Swapping side chains in a minibinder against an MBL fold hydrolase

The target is an MBL fold hydrolase from Bacteroidota: MIEIQHFTYNPFQENTYLLINDLQECIIIDPGCYFENERNELLQYIANRKLKVVKLWNTHCHLDHIFSNNLVSNTYDVLPVIHPLEQVILDHSQQTALMYGLPFPPSPQPNTFFEDGETITWGKDKIQVILTPGHSPGSVSFYCAEQAFLIAGDVLFYESVGRTDFPHCSHADLMDSIKNKLFLLPDQVKVFPGHGPATTIGHEKVHNPFIS

The starting minibinder is: GLKEEALKAYEEFVDSGLIYVAMVKFYFALAYLVNFVLDKGLKEEVEEGRKARYKAMVDFRDAPHKGLSEEELKEIARKLAEKVLSLYEKAEKQ

Modelled complex:
Amino acid sequence: MIEIQHFTYNPFQENTYLLINDLQECIIIDPGCYFENERNELLQYIANRKLKVVKLWNTHCHLDHIFSNNLVSNTYDVLPVIHPLEQVILDHSQQTALMYGLPFPPSPQPNTFFEDGETITWGKDKIQVILTPGHSPGSVSFYCAEQAFLIAGDVLFYESVGRTDFPHCSHADLMDSIKNKLFLLPDQVKVFPGHGPATTIGHEKVHNPFIS
Amino acid sequence: GLKEEALKAYEEFVDSGLIYVAMVKFYFALAYLVNFVLDKGLKEEVEEGRKARYKAMVDFRDAPHKGLSEEELKEIARKLAEKVLSLYEKAEKQ
Repeated sequence: MIEIQHFTYNPFQENTYLLINDLQECIIIDPGCYFENERNELLQYIANRKLKVVKLWNTHCHLDHIFSNNLVSNTYDVLPVIHPLEQVILDHSQQTALMYGLPFPPSPQPNTFFEDGETITWGKDKIQVILTPGHSPGSVSFYCAEQAFLIAGDVLFYESVGRTDFPHCSHADLMDSIKNKLFLLPDQVKVFPGHGPATTIGHEKVHNPFIS
Repeated sequence: GLKEEALKAYEEFVDSGLIYVAMVKFYFALAYLVNFVLDKGLKEEVEEGRKARYKAMVDFRDAPHKGLSEEELKEIARKLAEKVLSLYEKAEKQ
């Protein structure tokens, strides 16, 4: 059984997720700590809970989702896992940081990659990787059917959707990802987004002002 | 200081032809002000600042989907700046 813990970090108020299994193993998703107090909070929580960090996952590689990939990798000896289509975003991340004046330690390079549709077995738990491009070329969402939850990244938010007005974005791809992938999931699936409060697939099908 | 940096970032946002770059710099300048309020131990004011910034972030995120004008974005930024600076000034008196 997977426990979901989150923290909201950096000025973009990005949600960093910890997935925790019954063996006290932990997957860190999108570590966005930017300020020193945020970094300390994440490390202290993991130490106090006696968690063993086994994976570092990124839904996508926009800056606010990778600010602490370096910290996590160096502390726990893990490398980020991304979809190969996101490599271009990661490769430009330091140039993008310079443009915005947002220095951060460079993310380590991944050496393993997600595949669309793969099922990752984690002890007794299974997590499906869904390629959900649009906000970025290699955005992925993580779906646990047994527990009815989705870690969405910046694809679907409470009554909103990801921006698609950056380089390497596609509004058409984003709409396709939501309508033809995420909205096919059961209505009760709880959506944990990259920003803001949780929602459900069913709620967004009815109330999202930017879809349909 | 932090106040002067935030005011410069606001003015760059208002005057910039690179609206998104200026917007990001503005968000970070205001975050430093909120962190100053936190360092003074003013927990309720920190939460108030975070809520105001989140509301503005939602408006900026939704802007391309809603077709918000540059002037509407500048008004959102002005209201946010006033709120955060008010909280900073309260913390400075501590």

Every structure and outcome described here is a computed prediction, and none has been measured in an experiment.

What does Y32F+R61P do to the starting binder?

Result: Predicted affinity is far lower, and the starting design remains the running best. Y32, in the binder's second helix, normally rests against target F35. R61, in the third helix, lies against target F157 and R163 and hydrogen-bonds to target S160. This candidate cannot be placed reliably on the target. Proline has neither arginine's reach nor its hydrogen-bonding groups and tends to disrupt helices, which makes it the likelier cause.

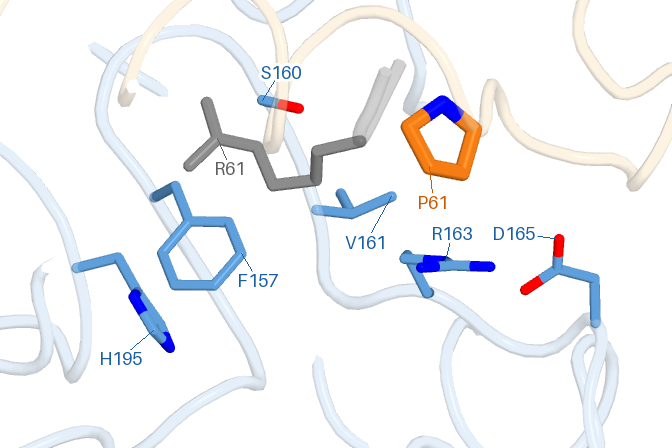
R61P near target F157, S160 and R163, with the old side chain in gray, the new one in orange and target residues in blue. Throughout, dashed lines are the polar contacts of just the one model drawn; the text follows the consensus of the predictions, so the two can differ.

How does V24M+K66I fare?

Result: It is expected to be a weaker binder and is set aside. V24 in the second helix touches target F12, Y100 and L102, and methionine loses L102. In the third helix, I66 meets target F210 just as lysine does. Other contacts shift, including the loss of a hydrogen bond from the backbone of binder F60 to target R163. The longer methionine may fit this hydrophobic patch less neatly than compact valine.

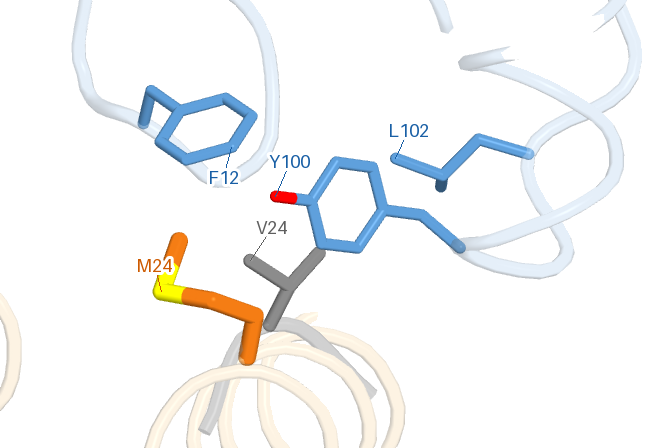
V24M beside target F12, Y100 and L102.

What happens with Y27M+D39E?

Result: Predicted binding is improved, and this candidate becomes the running best. Both swaps are in the second helix. Position 27 only grazes target P11 with either side chain, and position 39 has no lasting contact. Elsewhere, binder Y20 gains contact with target Y100, and binder M57 with target Q13. The helices may settle a little differently, but the swapped residues' own contacts do not explain the gain.

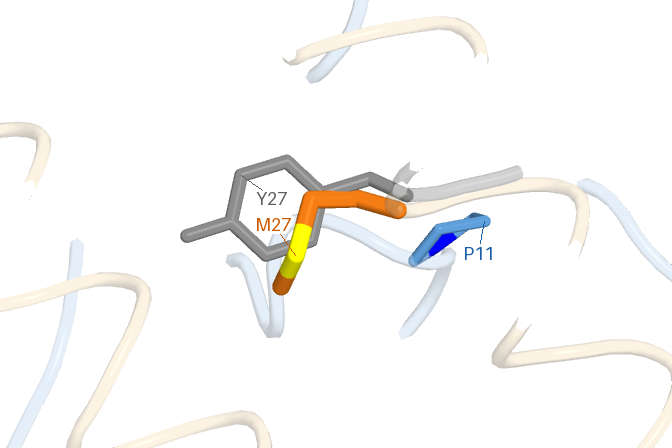
Y27M next to target P11.

Where does F28V+F60N+R61Y rank?

Result: It ranks far lower than the running best, with no dependable bound structure. In the second helix, F28 normally nestles among target P11, F12, Y34, F67 and L102, a hydrophobic pocket that valine probably cannot fill. Binder F60 bonds to target R163 through its backbone, which asparagine could in principle preserve, while R61Y replaces the flexible arginine that reaches target S160. The blame cannot be divided among these swaps.

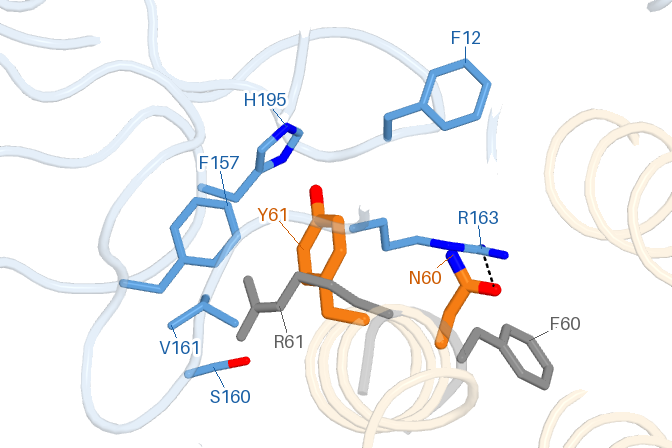
R61Y and F60N near target F157, S160 and R163.

What is the effect of A31I+Y32M?

Result: The pair is predicted to impair binding severely and is dropped. A31 in the second helix fits against target P11 and F35, whereas isoleucine touches only P11. M32 keeps the tyrosine's contact with target F35, but binder F28 loses target F67, and hydrogen bonds from the third helix rearrange. Extra bulk at position 31 may hold the helix away from the pocket, though losing the ring at 32 could also matter.

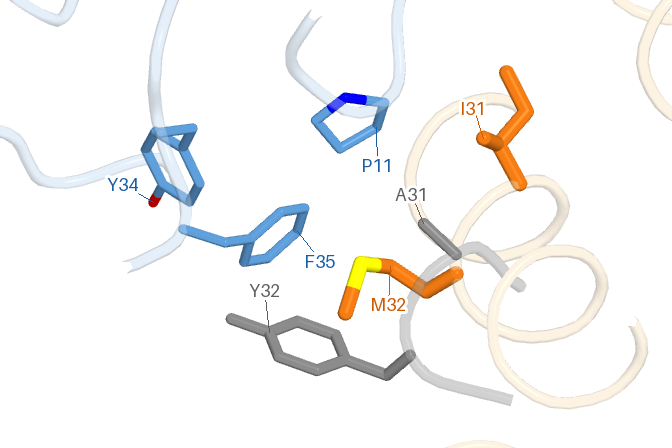
A31I and Y32M with target P11, Y34 and F35.

How does K25H+F28Y+D62E compare with the running best?

Result: Its predicted affinity is much lower, and no clear binding arrangement emerges. Before the swaps, K25 in the second helix leans on target Y100, F28 fills its pocket, and D62 in the third helix hydrogen-bonds to target S160 and touches target F210. Burying a tyrosine hydroxyl in that pocket could be costly, and the longer glutamate could misalign the hydrogen bond, but neither idea is tested separately.

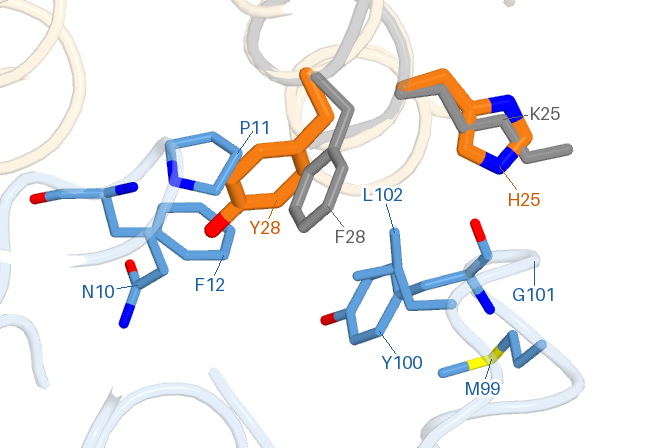
F28Y and K25H laid onto the earlier design's pose, near target P11, F12, Y100 and L102.

What comes of V24W+A31D+P64W?

Result: Predicted binding is sharply reduced, and the candidate's position on the target becomes uncertain. The original side chains are all compact: V24 against target F12 and Y100, A31 against target P11 and F35, and P64, in the third helix, against target D165. The tryptophans may be too large, and aspartate brings a charge to a nonpolar surface.

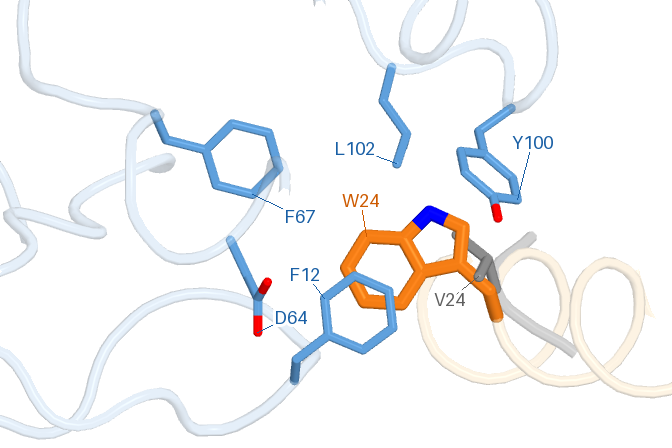
V24W laid onto the earlier design's pose, among target F12, F67, Y100 and L102.

What does F28D do on its own?

Result: This candidate is expected to be a far weaker binder. The ring's contacts with target P11, F12, Y34, F67 and L102 give way to a complex that cannot be modelled with confidence. Here the loss belongs to a single swap. Aspartate is short and charged, so it would presumably leave much of the pocket empty while paying to shed its surrounding water.

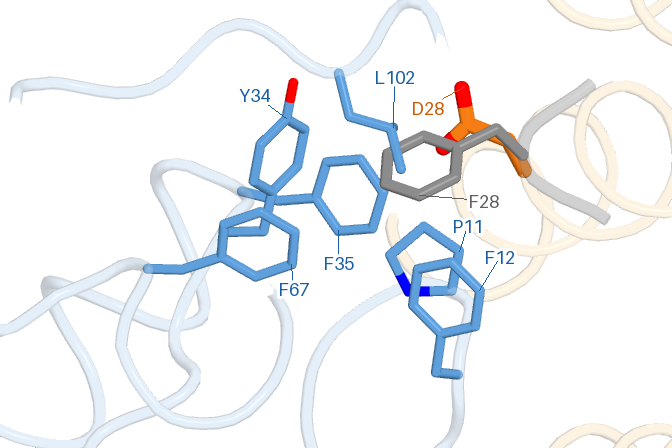
F28D with target P11, F12, Y34, F35, F67 and L102.

How does the running best respond to Y32F+R61M?

Result: Predicted affinity is far lower, so neither swap is kept. F32 still meets target F35, and M61 still meets target F157, but the arginine's contact with target R163 and its hydrogen bond to target S160 are gone. Methionine mimics arginine's nonpolar stem without its polar tip, which suggests that the tip matters. A cost from removing the hydroxyl of binder Y32 cannot be excluded.

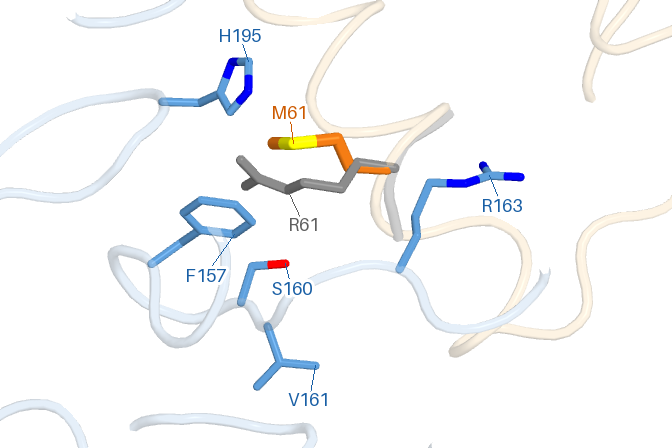
R61M beside target F157, S160 and R163.

What about K25L+R61E?

Result: The candidate ranks much lower and finds no convincing place on the target. It replaces the lysine lying against target Y100 and the arginine engaging target F157, S160 and R163. Glutamate might seem a natural partner for target R163, but no such pairing is established. Arginine's length and hydrogen-bond donors may count for more, although K25L could share responsibility.

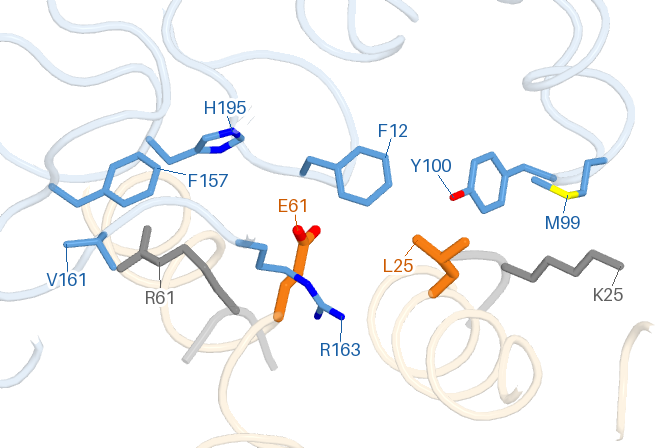
R61E and K25L laid onto the earlier design's pose, near target Y100, F157 and R163.

Does K25F+Y54L change the prediction?

Result: It is predicted to impair binding greatly, leaving the running best as it is. Binder K25 ordinarily contacts target Y100, and Y54 in the third helix lies against target Q13 and G196. A rigid ring at 25 might crowd the target, or leucine might cover less surface than tyrosine. Without a trustworthy complex, both remain guesses.

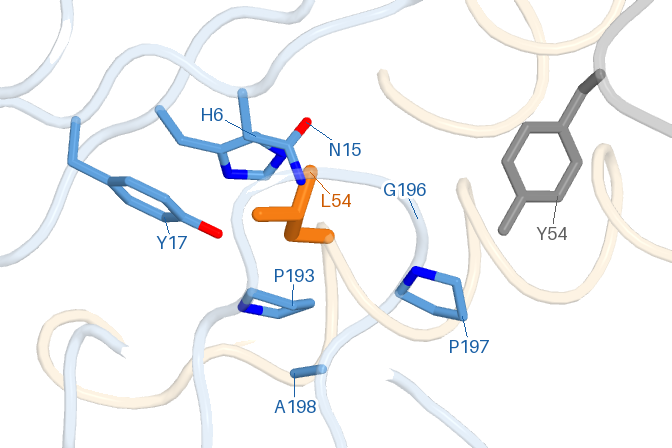
Y54L laid onto the earlier design's pose, near target N15, G196 and P197.

What does R50K do on its own?

Result: Predicted affinity is higher, and R50K joins Y27M+D39E in the running best. R50, in the third helix, hydrogen-bonds through its backbone to target Q13. Lysine makes no consistent contact in this model, and binder Y54 also loses touch with target Q13. The swap keeps the positive charge on a slimmer side chain, but the contacts offer no explanation for the improvement.

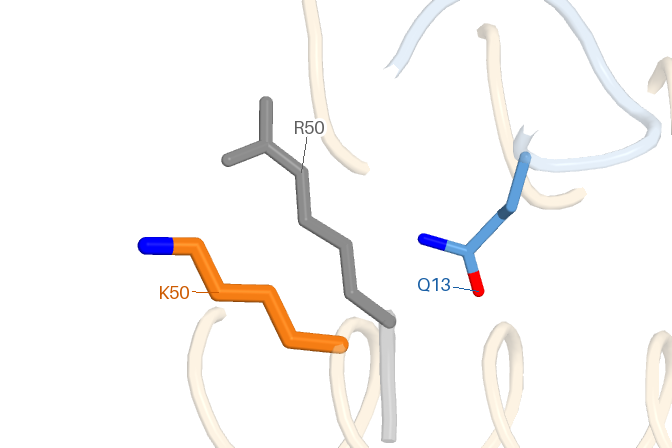
R50K next to target Q13.

How does E92K fare?

Result: Predicted binding is greatly reduced, so the glutamate stays. Position 92 lies in the binder's fourth helix and has no regular contact with the target before or after. Reversing its charge could affect the binder's own fold or overall electrostatics, though the interface gives no evidence either way.

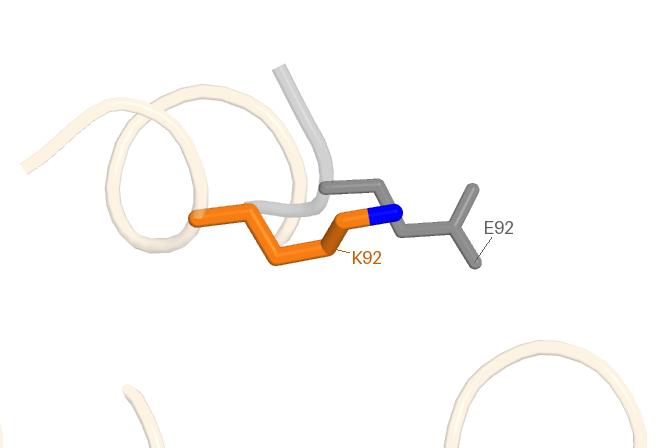
E92K, with no target residue close enough to be drawn.

What happens with M23Q+R53M+M57L?

Result: The candidate is expected to be a stronger binder and becomes the running best. Position 23 in the second helix, previously without a stable contact, now brushes target R163. In the third helix, R53 hydrogen-bonds to the backbone of target N10 and rests on target Q13, while methionine only skims Q13. L57 keeps the old methionine's contact with target Q13 and trades target H195 for F12.

Farther along, binder H65 gains contact with target P209, including a hydrogen bond to its backbone. Binder F60 loses its bond to target R163, and binder P64 leaves target R163 and D165. Leucine against an aromatic ring and the new hydrogen bond plausibly outweigh these losses, but the credit belongs to the swaps as a group.

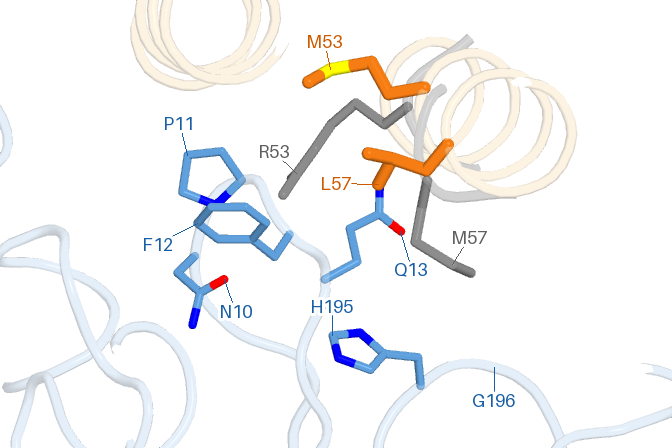
M57L and R53M near target N10, F12, Q13 and H195.

Where does N35Q+K50R rank?

Result: Predicted binding is essentially unchanged, and the running best is retained. In the second helix, Q35 touches target F35 and hydrogen-bonds to target N37 just as asparagine does, suggesting that either amide can reach. At position 50, the backbone bond to target Q13 is by now present with lysine and persists with arginine. Binder Y54 regains contact with target Q13 without evident benefit.

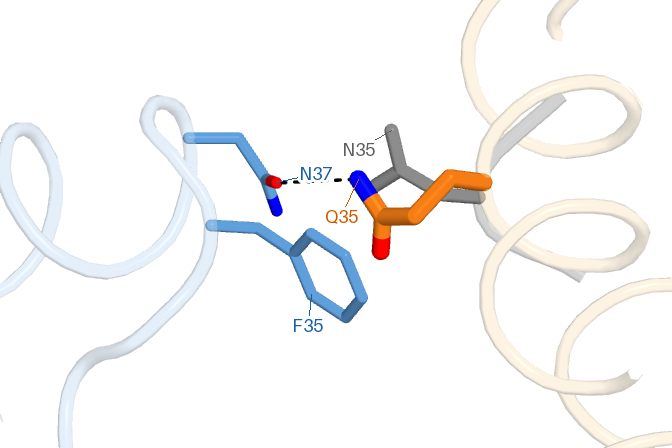
N35Q beside target F35 and N37.

The best design overall carries M23Q+Y27M+D39E+R50K+R53M+M57L, with a confidently modelled interface and far higher predicted affinity than the start. Its sequence is: GLKEEALKAYEEFVDSGLIYVAQVKFMFALAYLVNFVLEKGLKEEVEEGKKAMYKALVDFRDAPHKGLSEEELKEIARKLAEKVLSLYEKAEKQ

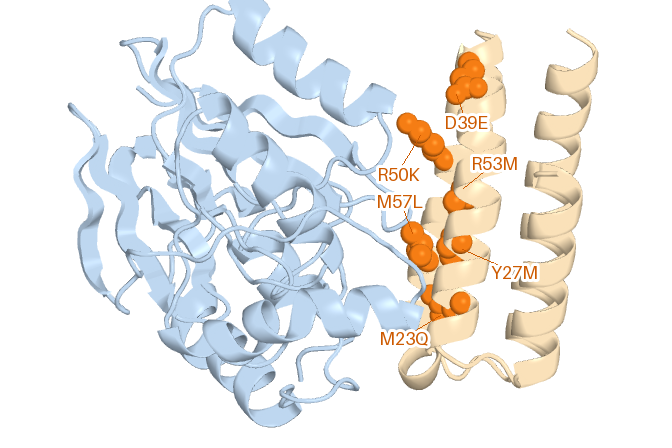
The whole final complex, with the target in pale blue, the binder in pale orange and side chains that differ from the start as orange spheres.

The predictions favor a second helix that fits closely against the target's hydrophobic surface. The clearest requirement is phenylalanine at binder position 28, in the pocket formed by target P11, F12, Y34, F67 and L102. Around it, they favor compact V24 against target F12 and Y100, and small A31 against target P11 and F35. Binder Y20, V21 and K25 also gather around target Y100, while aromatic Y32 and an amide at 35 cover target F35.

On the third helix, the predictions favor arginine at 61, combining contact with target F157 and R163 with a hydrogen bond to target S160. Every candidate replacing it ranks far lower, although each carries other swaps too. Binder D62 and H65 add hydrogen bonds to target S160 and P209 and meet target F210, while binder Y54 covers target G196 and hydrophobic L57 meets target F12 and Q13.

The predictions disfavor a short, charged residue at 28 and, less certainly, bulk at 24, bulk or charge at 31, and proline at 61. The modelled gains come from changes around these anchors that leave the anchors intact. Even so, a position away from the interface is not automatically free to change, as the charge reversal at binder position 92 shows.